The problem at this site is covering greasy side chains without stranding the polar ones among them. The target, a DUF5615 domain-containing protein from Cyanophyceae, presents a helical face and a nearby strand where aromatic and aliphatic groups mix with amides and charges. Any polar group that a binder buries there gives up water and needs a partner in return.

Target sequence: MIRLYLDEDSQDRSLLRALRARNIDAIAVQEPQTEGLIDVEQLRLATKQRRVLYSHNIGDFYQLHTEFIASGEKHSRIALLAQNYSVGEQVRAILEFISNKTAEEMESQLEFLSKYLRS

Starting binder: QEEDYKEPLSPEAIQKIINYLRDLIEDGEEYSNSDLRYMLEFLYKRVRNKDFKAEIDELFKMLEARQ

Modelled complex:
């Protein structure tokens, strides 16, 4: 089953609680929220823990993803959803994502979870 | 424009990203056209070489054909 890493900007306590209530393995590490060096370190940490990184920061993580493609560095997957969605919509998108993907399919892909909602 | 001086991508890197995006467009079930357009536009802005821009333009045409 896919396990999640919520990046520092997506670690909403209501979201985390809702995911855990549905037995989804999700962590939100108490990262230093400052110093700006966090995005690549978060992705590498999520990869080391074999977790999909979930983020609302589409631009920054898409740019990081292209840098990983260019360098050949692998990651465990990035799942993106714009910030406009309710906690309930986020949970629904995440549940659909997990039901359609497996942990063995973690292959340096980036996904937009809005496809699991009626966009 | 600040983003212009940060064009560190080698021709090899640009080609890898183009190939990646081409594969995504050809696998039409996973990504919406709006998501793929965002990805293509991002790369197009960072590329100066007109041969690579022409390849990206081909990808835009493939994307429009998917509609």
């Amino acid at each position: 089953m896919i396990r999640l890493y919520l990046d520092e900007d997506s670690q909403d306590r209501s979201l985390l609680r809702a995911l855990r209530a549905r037995n989804i393995d999700a962590i939100a590490v108490q990262e230093p929220q400052t110093e700006g060096l966090i995005d690549v370190e978060q992705l590498r940490l999520a990869t080391k823990q074999r977790r999909v990184l979930y983020s609302h920061n589409i631009g920054d993580f898409y740019q990081l993803h292209t840098e990983f493609i260019a360098s050949g560095e692998k990651h465990s997957r990035i799942a993106l959803l714009a910030q406009n969605y309710s906690v309930g919509e986020q949970v629904r998108a995440i549940l659909e994502f997990i039901s359609n993907k497996t942990a063995e399919e973690m292959e340096s892909q980036l996904e937009f979870l809005s496809k699991y909602l009626r966009s | 424009q600040e983003e212009d001086y940060k064009e560190p991508l080698s021709p090899e890197a640009i080609q890898k990203i183009i190939n990646y995006l081409r594969d995504l467009i050809e696998d039409g079930e996973e990504y919406s056209n709006s998501d793929l357009r965002y990805m293509l536009e991002f790369l197009y802005k960072r590329v100066r070489n007109k041969d690579f821009k022409a390849e990206i333009d081909e990808l835009f045409k493939m994307l429009e054909a998917r509609q």

All structures and outcomes here are computed predictions, plausible guesses about binding rather than measured results. Each step makes one or two changes to the reference, meaning the best design so far. Target residues are marked as such, and all others belong to the binder.

## Step 1: K16E/D35S

K16, in the binder's first helix, rests against target A70, and D35, in the second, lies on target F112. The calculation strongly disfavors the pair, and the variant has no reliable bound pose. Both changes shorten a contacting side chain and one reverses a charge, so either could be responsible.

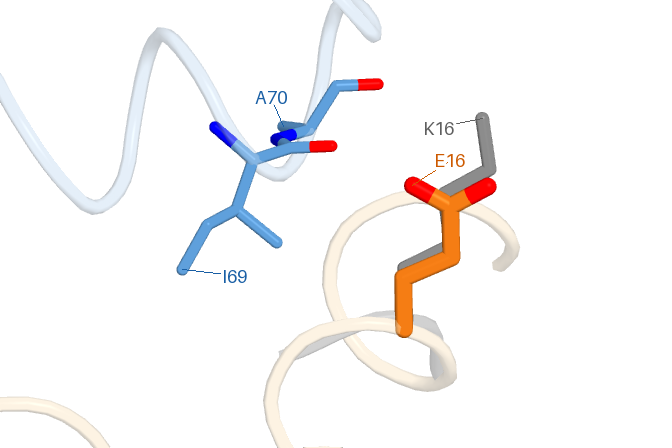
K16E overlaid on the reference pose near target I69 and A70, with the old side chain gray, the new one orange and target residues blue. The close-ups each come from a single predicted structure, whose polar contacts are dashed; only those that persist from model to model count as bonds in the text.

## Step 2: E2K/A13D

E2, in the N-terminal loop, has no lasting contact, while A13 in helix 1 touches target A70. The calculation sees little difference, so the reference stays. The pose shifts: D13 still meets target A70, K2 grazes target L37, I17 reaches target A70, and R46 forms a salt bridge with target E67. Extra contacts evidently need not add up to a better design.

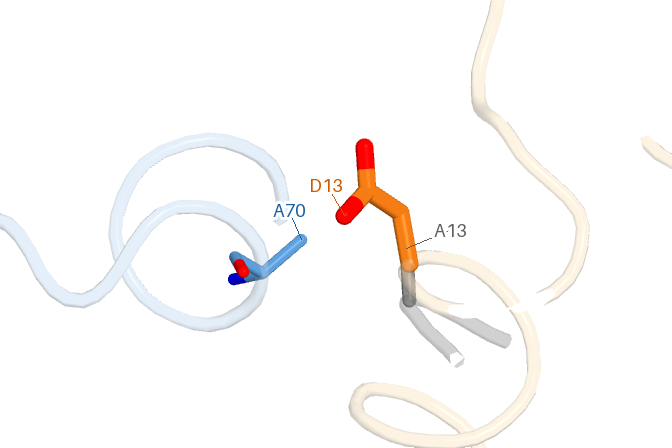
A13D beside target A70.

## Step 3: L9G/D35S

Loop residue L9 has no consistent partner on the target, and D35 covers target F112. This combination is heavily disfavored, and the model cannot place the binder with confidence. D35S has now appeared in two large setbacks, which makes it a suspect, though glycine could also loosen the loop ahead of helix 1.

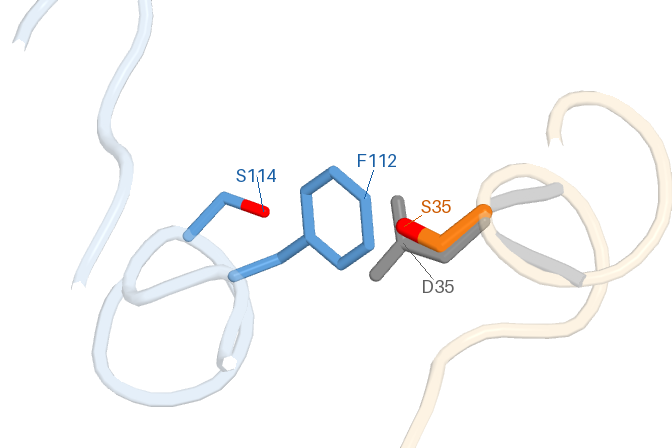
D35S overlaid on the reference pose, near target F112 and S114.

## Step 4: E30V/F42L

E30, in the loop between helices 1 and 2, forms salt bridges with target K101 and K115 and a backbone hydrogen bond to the latter, but also sits near the like charge of target E111. F42 in helix 2 lies against target Y62 and Q63. The calculation disfavors the variant, leaving its pose uncertain. Valine offers nothing to those charged neighbors and leucine removes a ring, but the two effects cannot be separated.

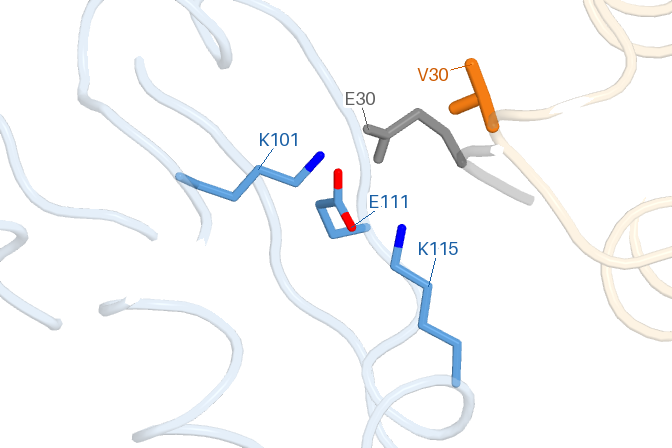
E30V among target K101, E111 and K115.

## Step 5: K16W

This time the lysine on target A70 changes alone. The result is strongly disfavored, with no trustworthy pose. Perhaps a rigid indole cannot fit where a flexible chain does, or the helix needs the positive charge. Sensitivity here also means that K16E might have been enough to explain step 1.

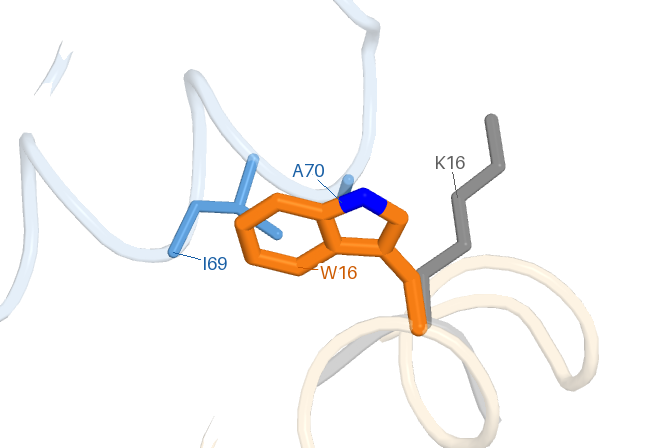
K16W overlaid on the reference pose, near target I69 and A70.

## Step 6: E30Q

E30 pairs with target K101 and K115 while lying close to target E111. Swapping its acid for an amide comes out about even, and the change is not kept. Q30 gives up the salt bridges and hydrogen bonds to target Q109 instead. That bond, plus relief from the neighboring acid, may offset the loss.

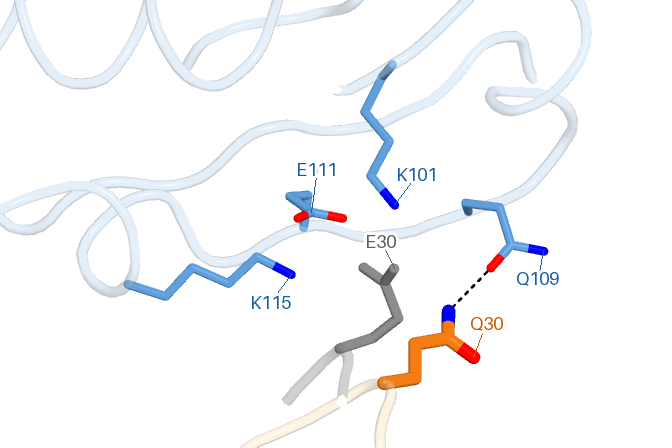
E30Q with target K101, Q109, E111 and K115.

## Step 7: Y31D/F42L

Loop residue Y31 lies on target F112 and hydrogen bonds to the backbone of target L110, while F42 covers target Y62 and Q63. Together the changes are disfavored, and no convincing pose emerges. Aspartate is probably too short and polar to do the tyrosine's job, although F42L, shared with step 4, may contribute.

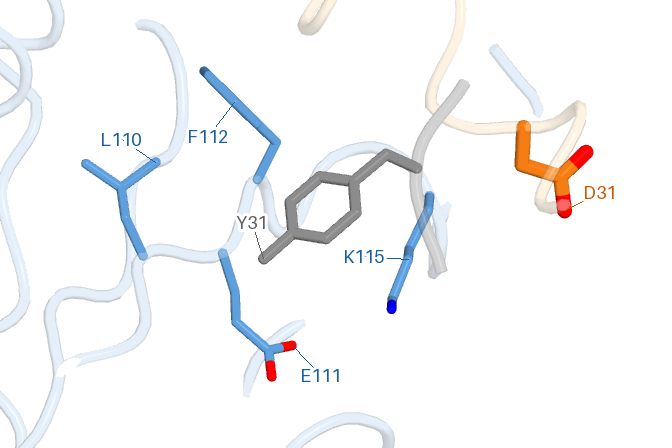
Y31D overlaid on the reference pose, with target L110, E111, F112 and K115.

## Step 8: Y38F/F42Q

These residues sit a turn apart in helix 2, Y38 against target I58 and Y62, and F42 against target Y62 and Q63. The calculation favors the pair, which becomes the reference.

F38 keeps both contacts and adds target F112, while Q42 holds only target Y62. Elsewhere, I17 gains target A70 and R46 pairs with target E67. Dropping a hydroxyl may let the ring settle among hydrophobic neighbors, and glutamine may suit the more polar border. Neither change is tested alone, but position 42 can clearly do without a ring in this setting.

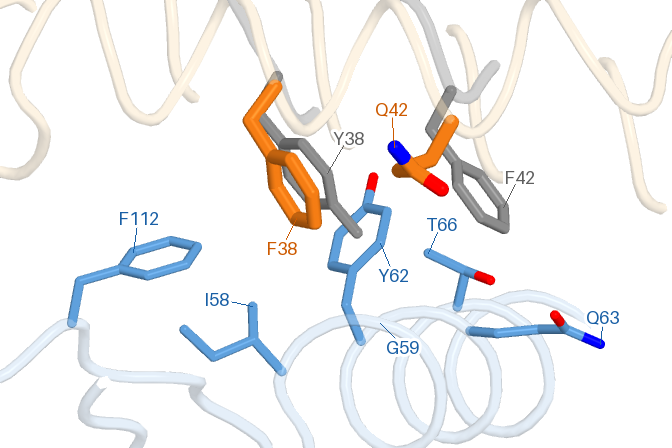
Y38F/F42Q with target I58, Y62, Q63 and F112.

## Step 9: E30S/Y31M

E30 still pairs with target K101 and K115, and Y31 bridges the target's L110 backbone and F112 ring. Replacing both is disfavored by the calculation. S30 makes just a backbone hydrogen bond to target K115, M31 keeps only target F112, and I17 slips off target A70. Methionine seems to supply the tyrosine's packing without its polar anchor, though the serine may cost something too.

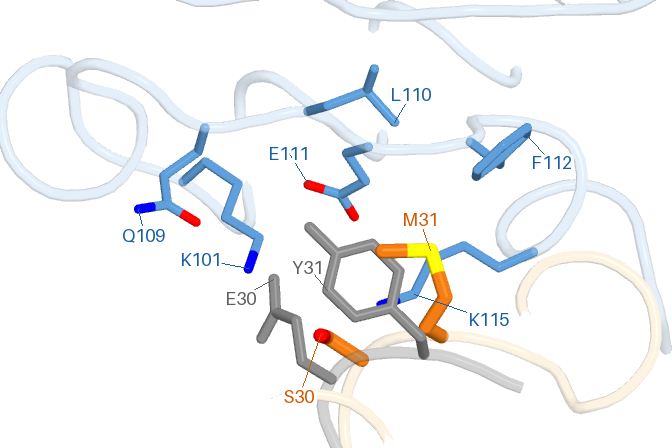
E30S/Y31M with target K101, L110, F112 and K115.

## Step 10: K6R/Y20L

K6, in the N-terminal loop, only brushes target Q63. Y20 in helix 1 packs against target H65 and I69 and hydrogen bonds to the histidine. The variant is sharply disfavored and cannot be placed reliably. Y20L is the likelier cause, since it removes both a ring and a hydrogen bonding group, whereas K6R conserves a charge at a marginal contact.

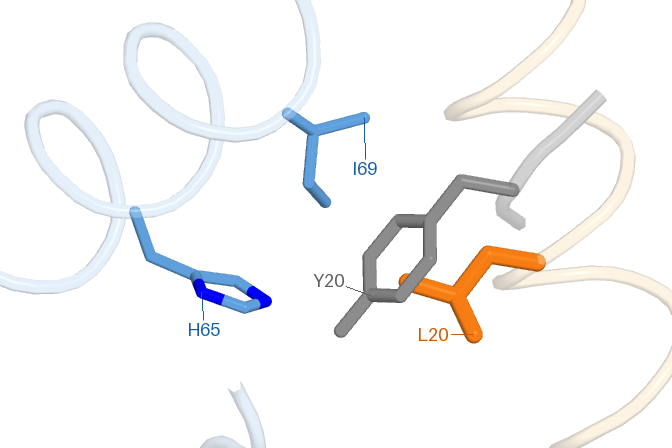
Y20L beside target H65 and I69.

## Step 11: E30Q/D51K

E30, with its salt bridges to target K101 and K115, again becomes glutamine, now alongside a charge reversal at D51, a helix 3 residue with no stable target contact. This pair is favored, and both changes carry forward.

Q30 hydrogen bonds to target Q109, and K51 stays off the interface. The earlier tie for E30Q points toward D51K, but the background has changed since then. The contacts do not explain the gain, which might involve overall charge or the binder's own fold.

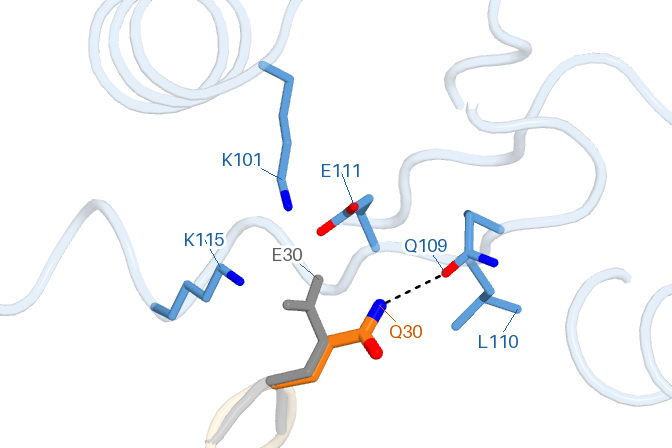
E30Q with target K101, Q109, E111 and K115.

## Step 12: L21Y/D35Q

L21 in helix 1 makes glancing contact with target Y62, and D35 sits on target F112. The calculation strongly disfavors this variant and finds no dependable pose. Every replacement of D35 has now fared badly, though always with a second change. Here the bulkier Y21 could equally be crowding the binder's helices.

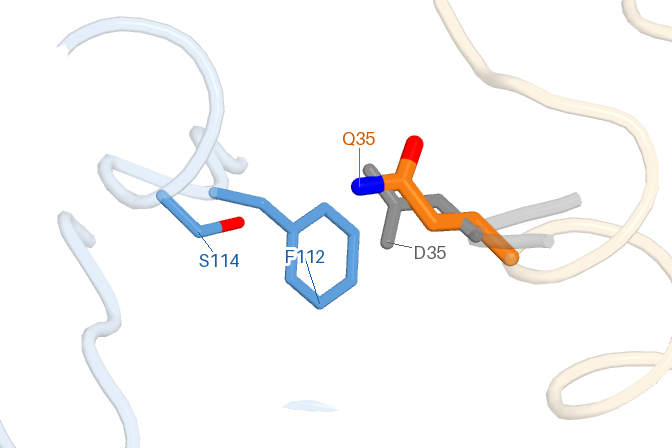
D35Q overlaid on the reference pose, near target F112 and S114.

## Step 13: Y31F

Y31 now packs against both target L110 and F112, and keeps its hydrogen bond to the target backbone. Removing just the hydroxyl is disfavored. F31 preserves both packing contacts and loses the bond, which is good evidence that the bond matters. Compare step 8, where the same swap is part of a gain: Y38 had no hydrogen bond to the target to lose.

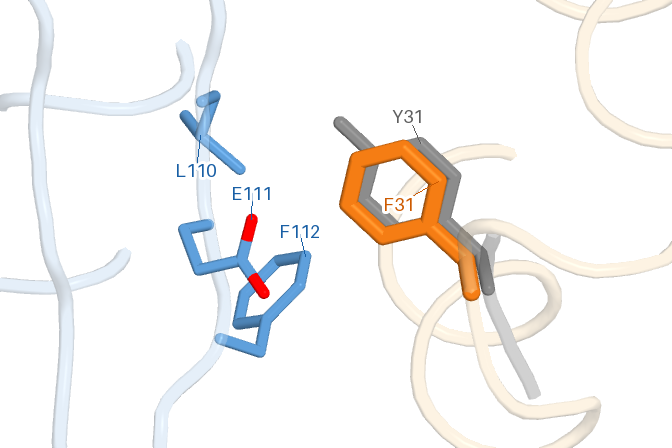
Y31F against target L110, E111 and F112.

## Step 14: Q30R

Q30 hydrogen bonds to target Q109. Arginine in its place is disfavored by the calculation. R30 makes a bond to the same partner, but neighboring Y31 loses its packing on target L110. The longer side chain may disturb the loop, and its positive charge may sit poorly near target K101 and K115.

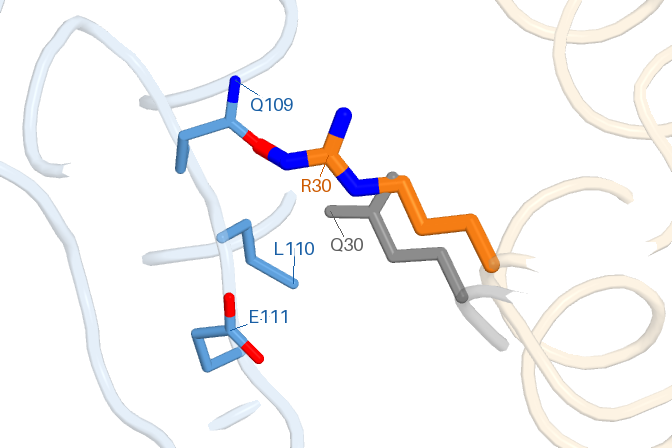
Q30R with target Q109, L110 and E111.

## Step 15: L43E

L43, in helix 2, has no persistent contact with the target. The calculation favors glutamate here, giving a new reference. E43 packs against target Y62 and hydrogen bonds to it, while R46 adds a bond to target T66. A carboxylate is a good acceptor for a tyrosine hydroxyl, so the gain probably comes from serving the polar tip of a ring that the binder already covers.

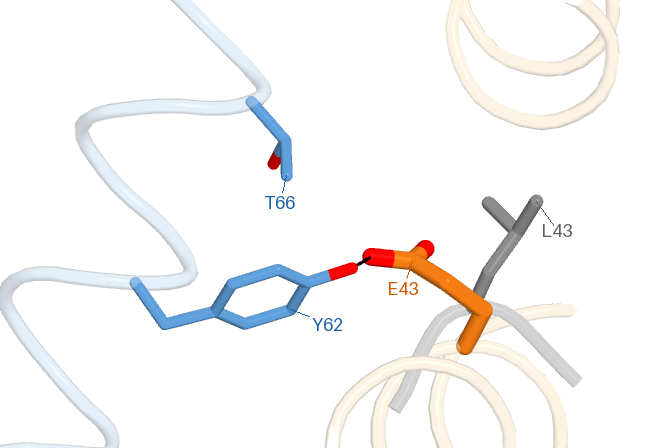
L43E near target Y62 and T66.

## Step 16: I17Y/Y20Q

On helix 1, I17 lies over target T66 and A70, and Y20 engages target H65 and I69. The double change is heavily disfavored, and its binding mode is unresolved. Tyrosine may be too large for the snug spot at 17, while glutamine cannot reproduce the broad ring at 20. As in step 10, the loss of Y20 is not isolated.

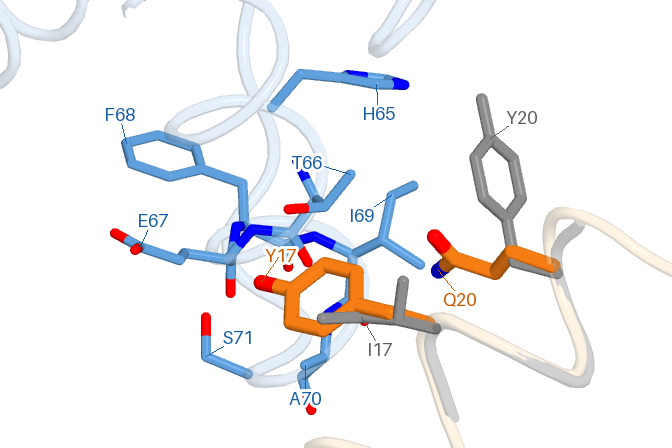
I17Y/Y20Q overlaid on the reference pose, with target H65, T66, I69 and A70.

## Step 17: Q30H

Histidine replaces the glutamine that bonds to target Q109. The calculation is essentially indifferent, so Q30 stays. H30 loses that bond and only skims target K115. The bond therefore looks dispensable, and the trouble with arginine more likely lies in its length or charge.

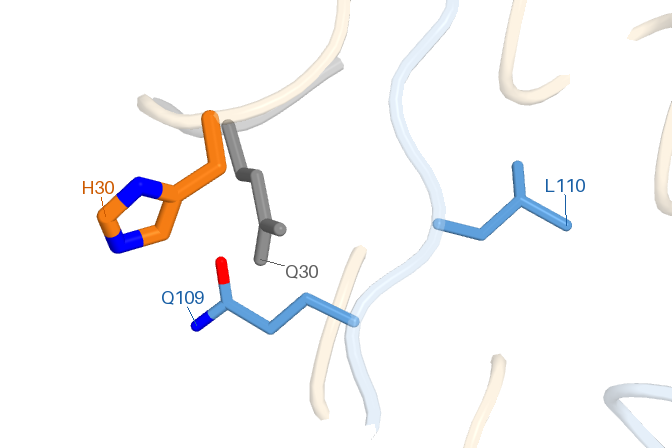
Q30H near target Q109 and L110.

## Step 18: M39L

M39, in helix 2, packs against target Y62 and F112 and has a backbone hydrogen bond with the tyrosine. Leucine is disfavored at this position. It touches both rings, but the hydrogen bond disappears, as does the one from Q30 to target Q109. Target A70 loses K16 and I17 and gains A13. The branched side chain probably fits the rings differently from flexible methionine, nudging the whole binder.

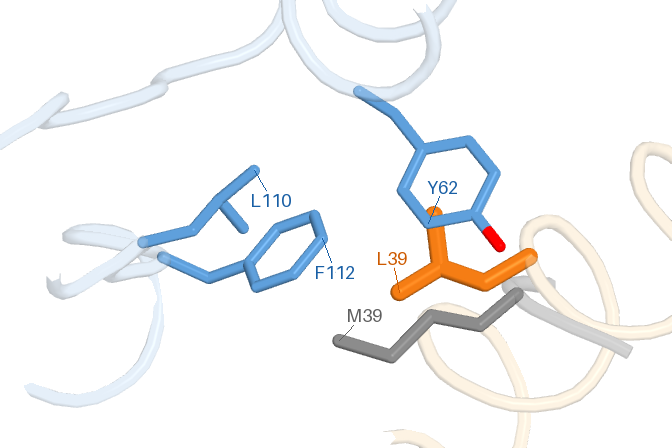
M39L with target Y62, L110 and F112.

## Step 19: A13R

In the current reference, A13 of helix 1 only just reaches target A70. Arginine is favored by the calculation and is kept. R13 packs on target A70 and S71, and the N-terminal loop gains contacts: E3 makes a backbone hydrogen bond with target R44, and Y5 meets target V40 and L64. With no salt bridge from R13 to the target, the benefit plausibly comes from its reach and from the loop settling.

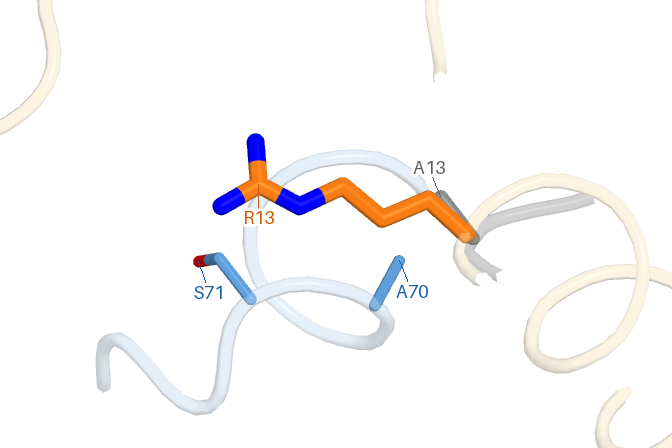
A13R beside target A70 and S71.

## The design as a whole

The best design overall carries A13R/E30Q/Y38F/F42Q/L43E/D51K. The calculation strongly favors it over the start and models its interface with confidence.

Final binder: QEEDYKEPLSPERIQKIINYLRDLIEDGEQYSNSDLRFMLEQEYKRVRNKKFKAEIDELFKMLEARQ

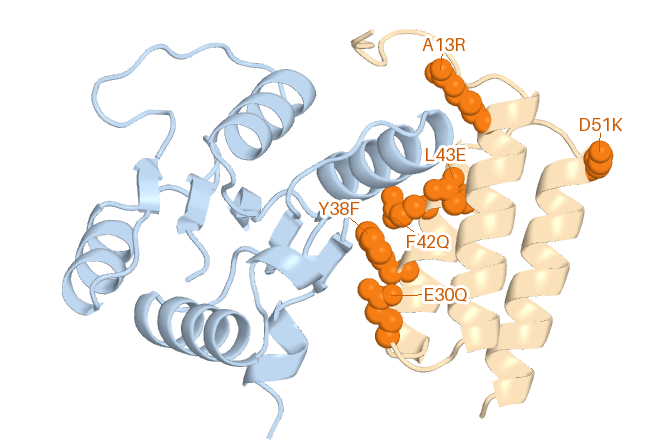
The final complex, with the target pale blue, the binder pale orange and the side chains that differ from the start as orange spheres.

The predictions favor a hydrophobic center with well-matched polar groups around it. Against target I58, Y62 and F112, that means a phenyl ring at 38 and a flexible methionine at 39, bordered by Q42 and a hydrogen bond acceptor at 43. Y31 supplies both a ring and a hydroxyl for the target strand, and R46 serves target T66 and E67. Along target H65, I69, A70 and S71, the preferred set is Y20, a compact I17, and long basic side chains at 13 and 16, with Y5 extending the interface beyond them. Position 30 accepts glutamate, glutamine or histidine.

The clearest things to avoid are tryptophan at 16, arginine at 30, leucine at 39 and loss of the hydroxyl at 31. Y20 and D35 also look worth keeping, though the predictions for them rest entirely on paired changes.